# Antibody mutations at a modelled interface with a Roseateles cupin

The target was a cupin from Roseateles, possibly a single domain of a larger protein. The site considered here consisted of β-strands and adjoining loops.

Target sequence: MPDGPLRLLVNRYVIREGANLPWHLHPEQRYAYVESGSIRVEDERGNSQVYAPGQTLVEQRQVVHRGINLGQGEVSLLVFDYVPRGVHTNTVVRTSAP

Starting antibody Fv, heavy and light variable domains: VH: QVQLVQSGAEVKKPGSSVKVSCRASGGTSGYALTSWVRQAPGQGLEWMGGIIIAVGKTHYAQKFQGRVTITADASTSTAYMELSSLRSEDTAVYYCAREESTDNDDGYTENGAFPYWGQGTLVTVSS VL: AIRMTQSPSSVSASVGDRVTITCRASQSIFFFLAWYQQKPGKAPKLLIYSASNLQSGVPSRFSGSGSGTDFTLTISSLQPEDFATYYCQQYFNFPFTFGPGTKVDIK

Here is the predicted structure of the unmutated complex.
């Protein structure tokens, strides 16, 4: 178990058609399941991967990345964040691209 | 602090329509899901539908079979619920409720855990 | 639609008692479950979200647990202000649905 008291945050996130989300990172590792749509995830290390419905994506802590909705219609994700108690969000937006 | 203020009580005849308003104040995002939940006297809670005001996206419970229409005016942060072809069993308190707004760049959420509720609007349908 | 059930439908309890309310979903809702308290004439008040997270301003005697189909709300030491009706609610799939409620009355 990680140190200290932790809490699970669960959200359904919707990414609209044509969205090019800003570069960001998660202080803690994020788990997401693609319910619908396809999303490309690019990271600061030069990696790029496309995720389709039914696939799980794991976003490593402290790695700057972004998501791009590749298709027609919305992308819907089930998002699971396991964060320290007192933390209300697991996302830090970066003001400039890598 | 988010506050939701609803329009006043209404008395309606069977077959008519009612439109209830819900105005949000206190710096809420238009990307928070705003829902309508009703409660008949002595009964439990029933989700009717909801809207994301900023984008106009709606969701409806099938039970109302096209009788409910949810709209919004983004310029006034107001949601509306119209229920048509009223029946006596539609007598209930109608609440609006809103999820916690998330201001991040991952998109927007469609959650149903509601920390914010309006005061309720009693709609009485009687012949 | 996902059917939610609650047990018991009512309970009579004394101040200081431990009260446990269960909620069951007709299919997995993972952790997408909320608990509400409602007093007569008032709007519901959110107690728990994401199955186990205490809403800001809610006393620590309230706790939630469970995942999948089976969930529990616990009041560790019942207080006079806790006599109310409690509802669970799933928000995994539309339409969102509530359980039928559990009334907690003074013994």
């Amino acid at each position: 178990m990680p140190d200290g008291p932790l809490r699970l945050l669960v959200n359904r996130y919707v990414i609209r058609e044509g969205a090019n989300l800003p570069w960001h990172l998660h202080p803690e590792q994020r788990y997401a399941y693609v319910e619908s749509g396809s999303i490309r995830v690019e990271d600061e290390r030069g990696n790029s991967q496309v995720y389709a419905p039914g696939q799980t994506l794991v976003e490593q802590r402290q790695v700057v990345h972004r998501g791009i909705n590749l298709g027609q219609g919305e992308v819907s994700l089930l998002v699971f964040d396991y964060v320290p108690r007192g933390v209300h969000t697991n996302t830090v937006v970066r003001t400039s691209a890598p | 602090q988010v506050q939701l203020v609803q329009s006043g009580a209404e008395v309606k005849k069977p077959g008519s329509s009612v439109k209830v308003s819900c105005r949000a104040s206190g710096g809420t995002s238009g990307y928070a899901l705003t829902s309508w939940v009703r409660q008949a006297p002595g009964q439990g809670l029933e989700w009717m539908g909801g809207i994301i005001i900023a984008v106009g996206k709606t969701h409806y419970a099938q039970k109302f079979q096209g009788r409910v229409t949810i709209t919004a005016d983004a310029s006034t942060s107001t949601a509306y619920m119209e229920l048509s072809s009223l029946r006596s069993e539609d007598t209930a308190v109608y609440y609006c409720a809103r999820e916690e707004s998330t201001d991040n760049d991952d998109g927007y959420t469609e959650n149903g855990a509601f920390p914010y509720w309006g005061q309720g609007t009693l709609v009485t349908v009687s012949s | 639609a996902i059917r939610m059930t609650q047990s018991p439908s009512s309970v009579s309890a004394s101040v200081g008692d431990r009260v446990t309310i269960t909620c069951r979903a007709s299919q997995s809702i993972f952790f997408f479950l909320a608990w509400y308290q409602q007093k007569p004439g008032k709007a519901p008040k959110l107690l728990i979200y994401s199955a186990s997270n205490l809403q800001s301003g809610v006393p620590s005697r309230f706790s939630g647990s469970g995942s999948g189909t089976d969930f529990t709300l616990t009041i560790s030491s019942l207080q006079p202000e806790d006599f109310a009706t409690y509802y669970c609610q799933q928000y995994f799939n539309f339409p969102f649905t509530f359980g039928p409620g559990t009334k907690v009355d003074i013994k």

Numbering ran sequentially along each chain, without an antibody numbering scheme. All structures and binding outcomes were computer predictions, not measurements. Each trial was compared with the baseline, the best design up to that point.

## CDR-H3 and the surrounding loops

The first trial combined heavy p.Asp106Asn in CDR-H3 with light p.Asn93Arg in CDR-L3. The starting design had no reliable placement, so the old residues' contacts were unknown. The pair came out ahead in the prediction and became the baseline. Heavy Asn106 lay against target Asn20 and Leu21, hydrogen-bonding to the Asn20 backbone, while light Arg93 formed a salt bridge with target Glu35. Either could have helped settle the complex.

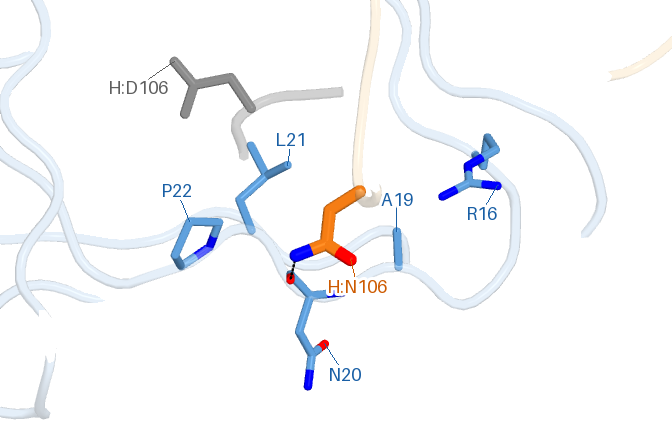
Heavy p.Asp106Asn near target Asn20 and Leu21, with the old binder overlaid on the new pose (old side chain gray, new orange, target residues blue). These views use one predicted model apiece and draw its polar contacts as dashes; only those that persist from model to model count as bonds in the text.

Heavy p.Asn111Glu next replaced a CDR-H3 residue that rested against target Asn11 and hydrogen-bonded to it and to the Arg12 backbone. The mutation was expected to hurt and was dropped. No dependable pose remained. Glutamate is longer and cannot donate hydrogen bonds as an amide does, which probably suited this spot poorly.

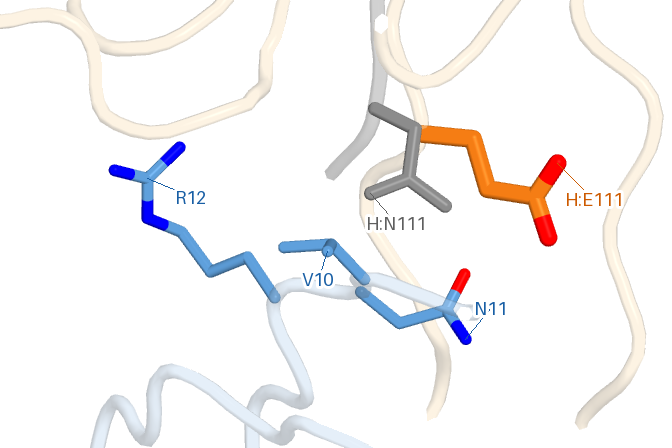
Heavy p.Asn111Glu with target Val10, Asn11 and Arg12.

The third trial paired heavy p.Tyr31Asn in CDR-H1 with light p.Phe94Ser in CDR-L3. Heavy Tyr31 had leaned on and hydrogen-bonded to target Arg16; light Phe94 had only grazed target Arg12. Predicted binding diminished sharply, and the baseline stood. The antibody could no longer be placed reliably, perhaps because the two rings had supported the contact or the shapes of their loops.

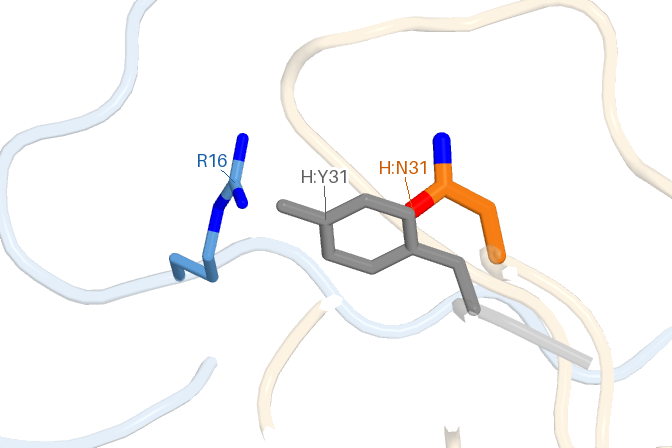
Heavy p.Tyr31Asn beside target Arg16.

In the fourth trial, heavy p.Asn106Asp restored the original residue, alongside light p.Tyr49Phe in the framework. Heavy Asn106 had contacted target Asn20 and Leu21, and light Tyr49 had brushed target Leu9 and His88. This combination was predicted to boost binding and was carried forward. Light Phe49 now packed against Leu9, while heavy Asp106 only skimmed target Val14, Ile15 and Leu21. Removing the hydroxyl may have improved a nonpolar contact, though neither mutation was tested alone. The reversal also hinted that light Arg93 had driven the first gain.

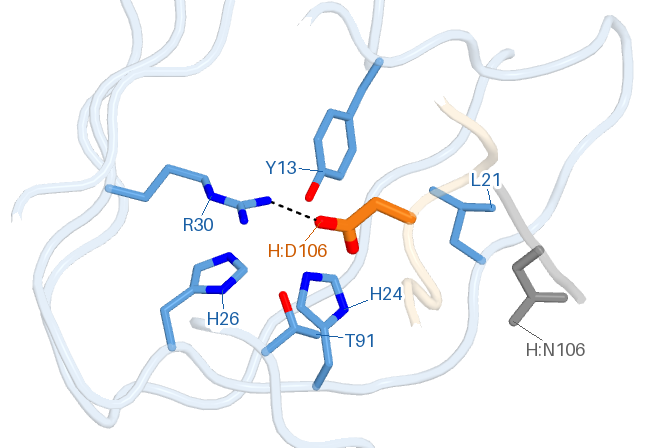
Heavy p.Asn106Asp, with the old binder overlaid on the new pose, among target Tyr13, Leu21, His24, His26, Arg30 and Thr91.

## The light-chain face and CDR-H3 positions 105 and 107

Light p.Tyr91Gln and p.Arg93Lys then altered CDR-L3. Tyr91 had made marginal contact with target Val10 and Arg12; Arg93 had bridged to target Glu35 while sitting near the like charge of Arg12. The variant fell far behind in the prediction and was discarded. Gln91 only brushed Arg12, and Lys93 found no steady partner. Light Phe31, Phe32 and Ser50 also lost contacts with target Leu8, Asn11 and the Val10 backbone, respectively, suggesting a wider loosening of the light chain.

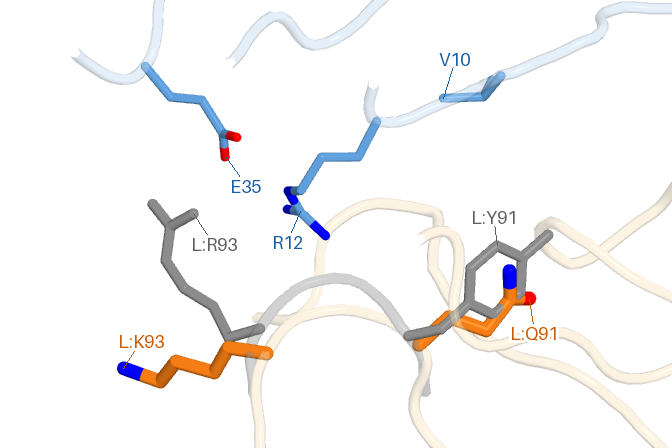
Light p.Tyr91Gln and p.Arg93Lys with target Val10, Arg12 and Glu35.

Heavy p.Gly107Leu added a side chain where glycine had scarcely reached target Val14 and Leu21. It was expected to help and entered the baseline. The leucine nestled against target Tyr13 and Ile15, and neighboring heavy Asp106 gained a backbone-to-backbone hydrogen bond with target Arg16. Covering this hydrophobic patch, perhaps while stiffening the loop, likely explained the gain.

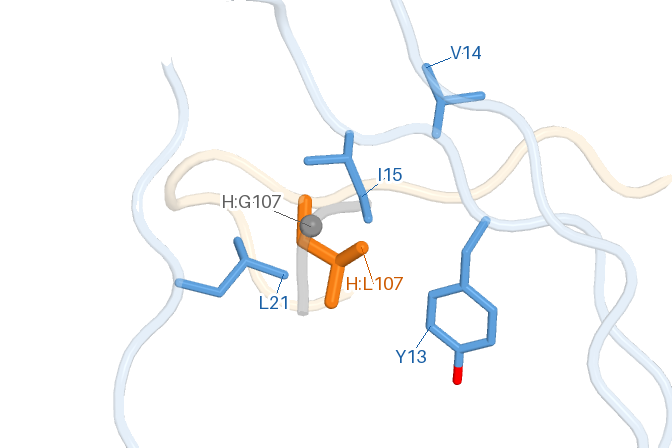
Heavy p.Gly107Leu with target Tyr13, Val14, Ile15 and Leu21.

The seventh trial joined light p.Phe32Lys in CDR-L1 to light p.Phe92Met in CDR-L3. Phe32 had covered target Val10, Asn11, Leu78 and Phe80; Phe92 had touched Leu78 and hydrogen-bonded through its backbone to target Arg12. The pair was predicted to diminish binding greatly and was not kept. No trustworthy pose emerged. A charge on this largely hydrophobic surface was a plausible cause, although losing the second ring could have contributed.

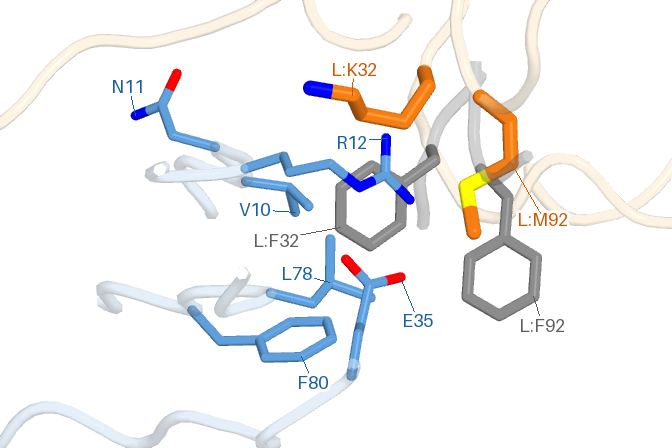
Light p.Phe32Lys and p.Phe92Met with target Val10, Asn11, Arg12, Glu35, Leu78 and Phe80.

Heavy p.Asp105Glu in CDR-H3 was then tested with light p.Phe31Gly in CDR-L1. The backbone of heavy Asp105 had hydrogen-bonded to target Arg16, and light Phe31 had rested on target Leu8 and Val10. The prediction put this variant ahead, and both mutations were retained. Heavy Glu105 kept only a glancing contact with Arg16, as did light Gly31 with Val10. These sparser contacts did not explain the improvement.

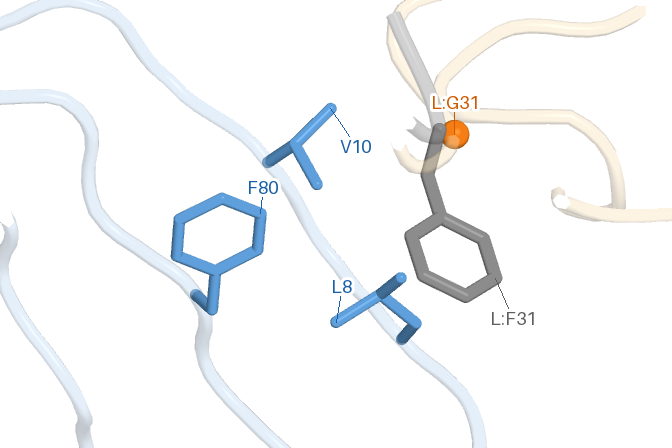
Light p.Phe31Gly with target Leu8, Val10 and Phe80.

Light p.Arg93Asp reversed the charge of a residue that by then only grazed target Arg12. Predicted binding was essentially unchanged, so arginine stayed. Aspartate grazed Arg12 too. With the earlier Glu35 salt bridge already absent, charge here apparently mattered little in this baseline.

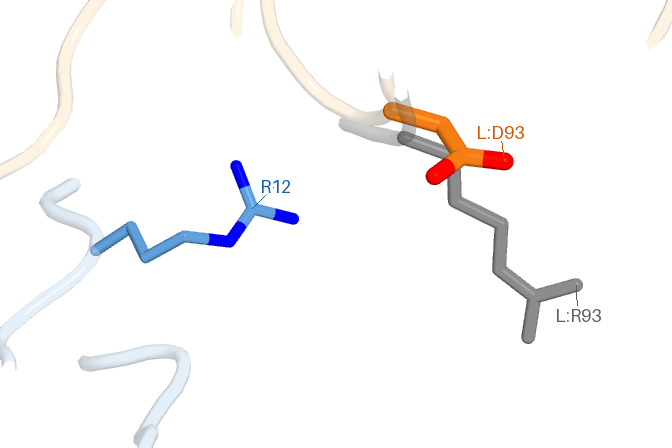
Light p.Arg93Asp beside target Arg12.

The tenth trial combined light p.Phe32Leu and p.Tyr91Glu. Phe32 still covered target Val10, Asn11, Leu78 and Phe80, while Tyr91 now sat against Val10 and made a hydrogen bond from its backbone to target Arg12. The pair came out behind in the prediction and was set aside. Leu32 retained only Val10 and Leu78, and Glu91 just reached Arg12. In CDR-L2, light Ser50 and Asn53 lost their packing against target Leu9, and Ser50 its bond to the Val10 backbone. Broad aromatic rings seemed to seat this face better.

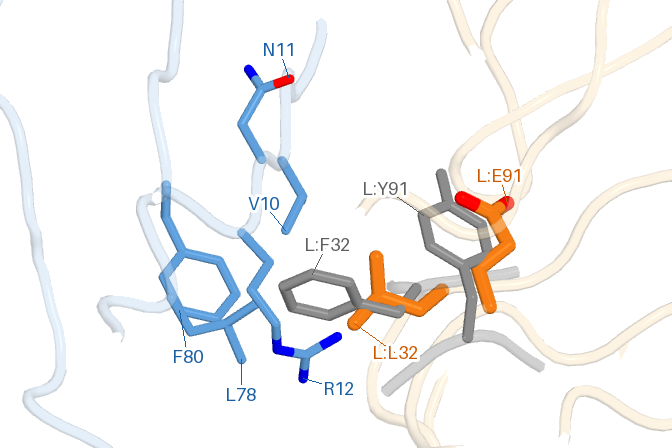
Light p.Phe32Leu and p.Tyr91Glu with target Val10, Asn11, Arg12, Leu78 and Phe80.

## CDR-H3 and light-chain contacts along the target strand

Heavy p.Tyr108Gln and p.Asn111Ser were introduced together. Tyr108 had paired backbones with target Val14, packed against it and hydrogen-bonded to target Glu74; Asn111 had bonded to target Asn11 and the Arg12 backbone. The mutations were expected to hurt severely, and the baseline was kept. The complex lost any reliable pose, possibly because two anchors along the same strand were disturbed at once.

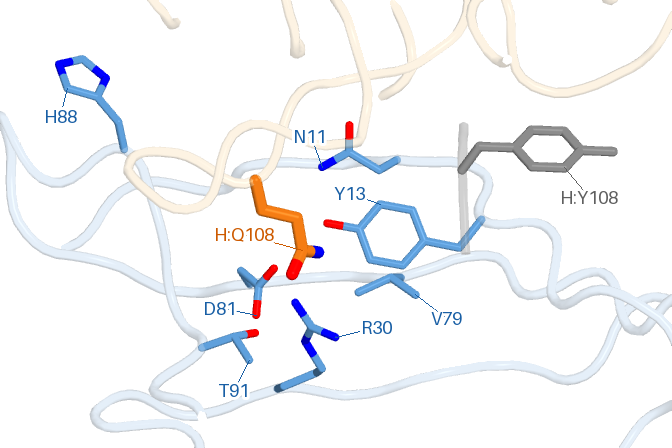
Heavy p.Tyr108Gln, with the variant overlaid on the earlier pose, among target Asn11, Tyr13, Arg30, Val79, Asp81, His88 and Thr91.

Heavy p.Asp106Ala and p.Thr109Ile followed. Asp106 now made both a backbone-to-backbone hydrogen bond and a salt bridge with target Arg16 and touched target Ala19; Thr109 lay against target Tyr13. This variant was predicted to diminish binding and was dropped. Ala106 kept only the backbone bond, Ile109 still met Tyr13, and heavy Asn111 gained packing against target Asn11. The missing salt bridge was a likely cost, though the isoleucine could have played a part.

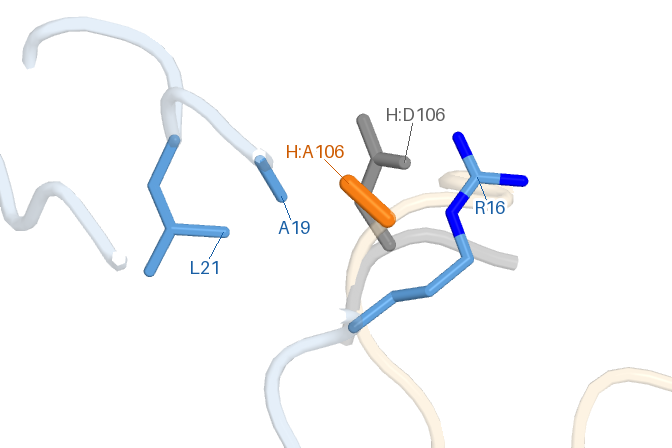
Heavy p.Asp106Ala with target Arg16, Ala19 and Leu21.

The thirteenth trial paired heavy p.Asn111Ser with light p.Asn53Lys. Heavy Asn111 had hydrogen-bonded to target Asn11 and the Arg12 backbone; light Asn53 had bonded to the target Leu8 backbone and touched Leu9. The design came out behind in the prediction and was not adopted. Heavy Ser111 held no steady contact, probably being too short. Light Lys53 lay against target Arg7 and Leu9 without the hydrogen bond, so both positions had given up polar anchors.

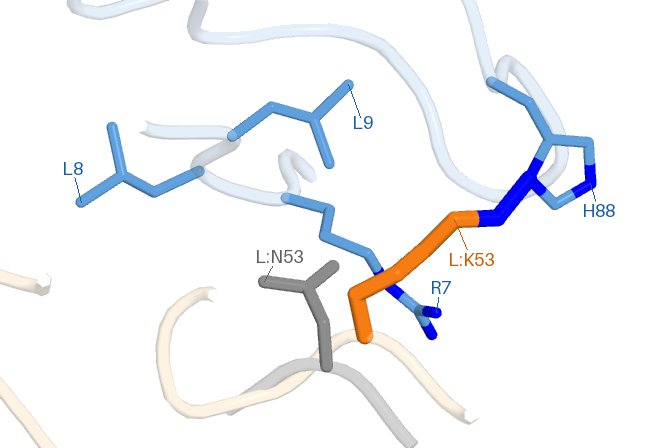
Light p.Asn53Lys with target Arg7, Leu8, Leu9 and His88.

Heavy p.Asp106Asn was next combined with heavy p.Glu110Asp. Asp106 had engaged target Arg16 and Ala19, while Glu110 had paired backbones with target Arg12 and rested against Arg12 and Val14. A large loss of binding was predicted, leaving the baseline in place. Asn106 kept its backbone bond and Ala19 contact but lost the salt bridge; Asp110 touched only Val14. Since asparagine at 106 had been tolerated earlier, shortening residue 110 may have mattered more, but the effects were not separated.

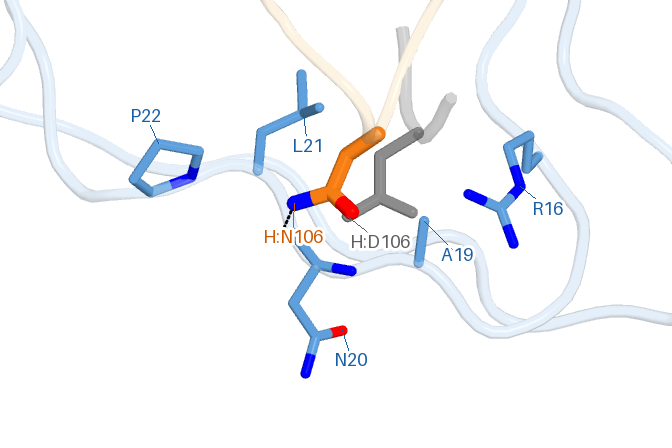
Heavy p.Asp106Asn with target Arg16, Ala19, Asn20, Leu21 and Pro22.

The fifteenth trial introduced heavy p.Tyr108Glu and light p.Tyr91Glu. Heavy Tyr108 had engaged target Val14 and Glu74, and light Tyr91 target Val10 and Arg12. The pair landed far behind in the prediction and was discarded. No convincing placement survived. Each mutation replaced a ring packed against a valine with a charge, and heavy Glu108 might also have repelled Glu74.

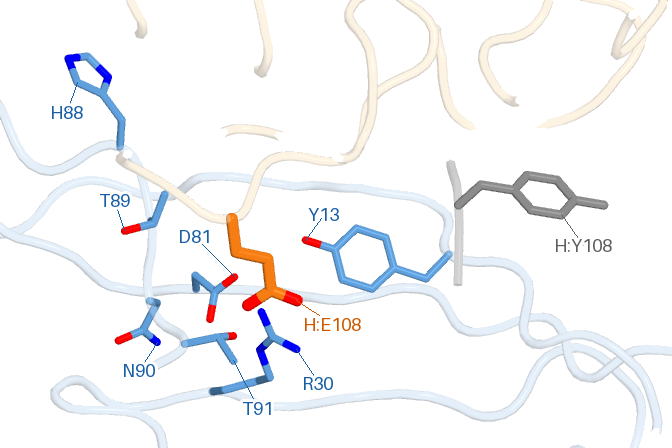
Heavy p.Tyr108Glu, with the variant overlaid on the earlier pose, among target Tyr13, Arg30, Asp81, His88, Thr89, Asn90 and Thr91.

## The assembled interface

The best design came from the eighth trial and carried heavy p.Asp105Glu and p.Gly107Leu with light p.Phe31Gly, p.Tyr49Phe and p.Asn93Arg. It finished far ahead of the start in the prediction, with a confidently modelled interface.

Final sequence: VH: QVQLVQSGAEVKKPGSSVKVSCRASGGTSGYALTSWVRQAPGQGLEWMGGIIIAVGKTHYAQKFQGRVTITADASTSTAYMELSSLRSEDTAVYYCAREESTDNEDLYTENGAFPYWGQGTLVTVSS VL: AIRMTQSPSSVSASVGDRVTITCRASQSIFGFLAWYQQKPGKAPKLLIFSASNLQSGVPSRFSGSGSGTDFTLTISSLQPEDFATYYCQQYFRFPFTFGPGTKVDIK

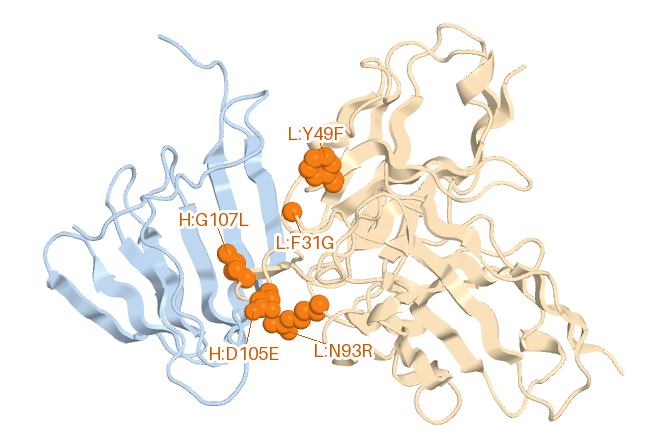
The whole final complex, with the target pale blue, the binder pale orange and side chains differing from the start as orange spheres.

The predictions favored a CDR-H3 running along the target strand, with heavy residues 106, 108 and 110 pairing backbones with target Arg16, Val14 and Arg12. Single mutations supported a hydrophobic leucine at heavy 107, against target Tyr13 and Ile15, and asparagine at heavy 111, beside target Asn11. Combined mutations pointed less directly to aspartate at heavy 106 for Arg16, tyrosine at 108 and glutamate at 110. In the model, heavy Thr109 also met Tyr13, and heavy Lys57 formed a salt bridge with target Glu74.

On the light chain, the predictions favored aromatic rings at 32, 91 and 92 over target Val10, Leu78 and Phe80, flanked by the unvaried Phe30. Small polar Ser50 and Asn53 supplied hydrogen bonds to the target backbone. Light 31 needed no ring, and light 93 ultimately tolerated either charge. The changes to avoid, by these predictions, were swapping the central aromatics for smaller or charged residues, shortening heavy 110 or 111, and removing the charge facing Arg16 once its salt bridge had formed.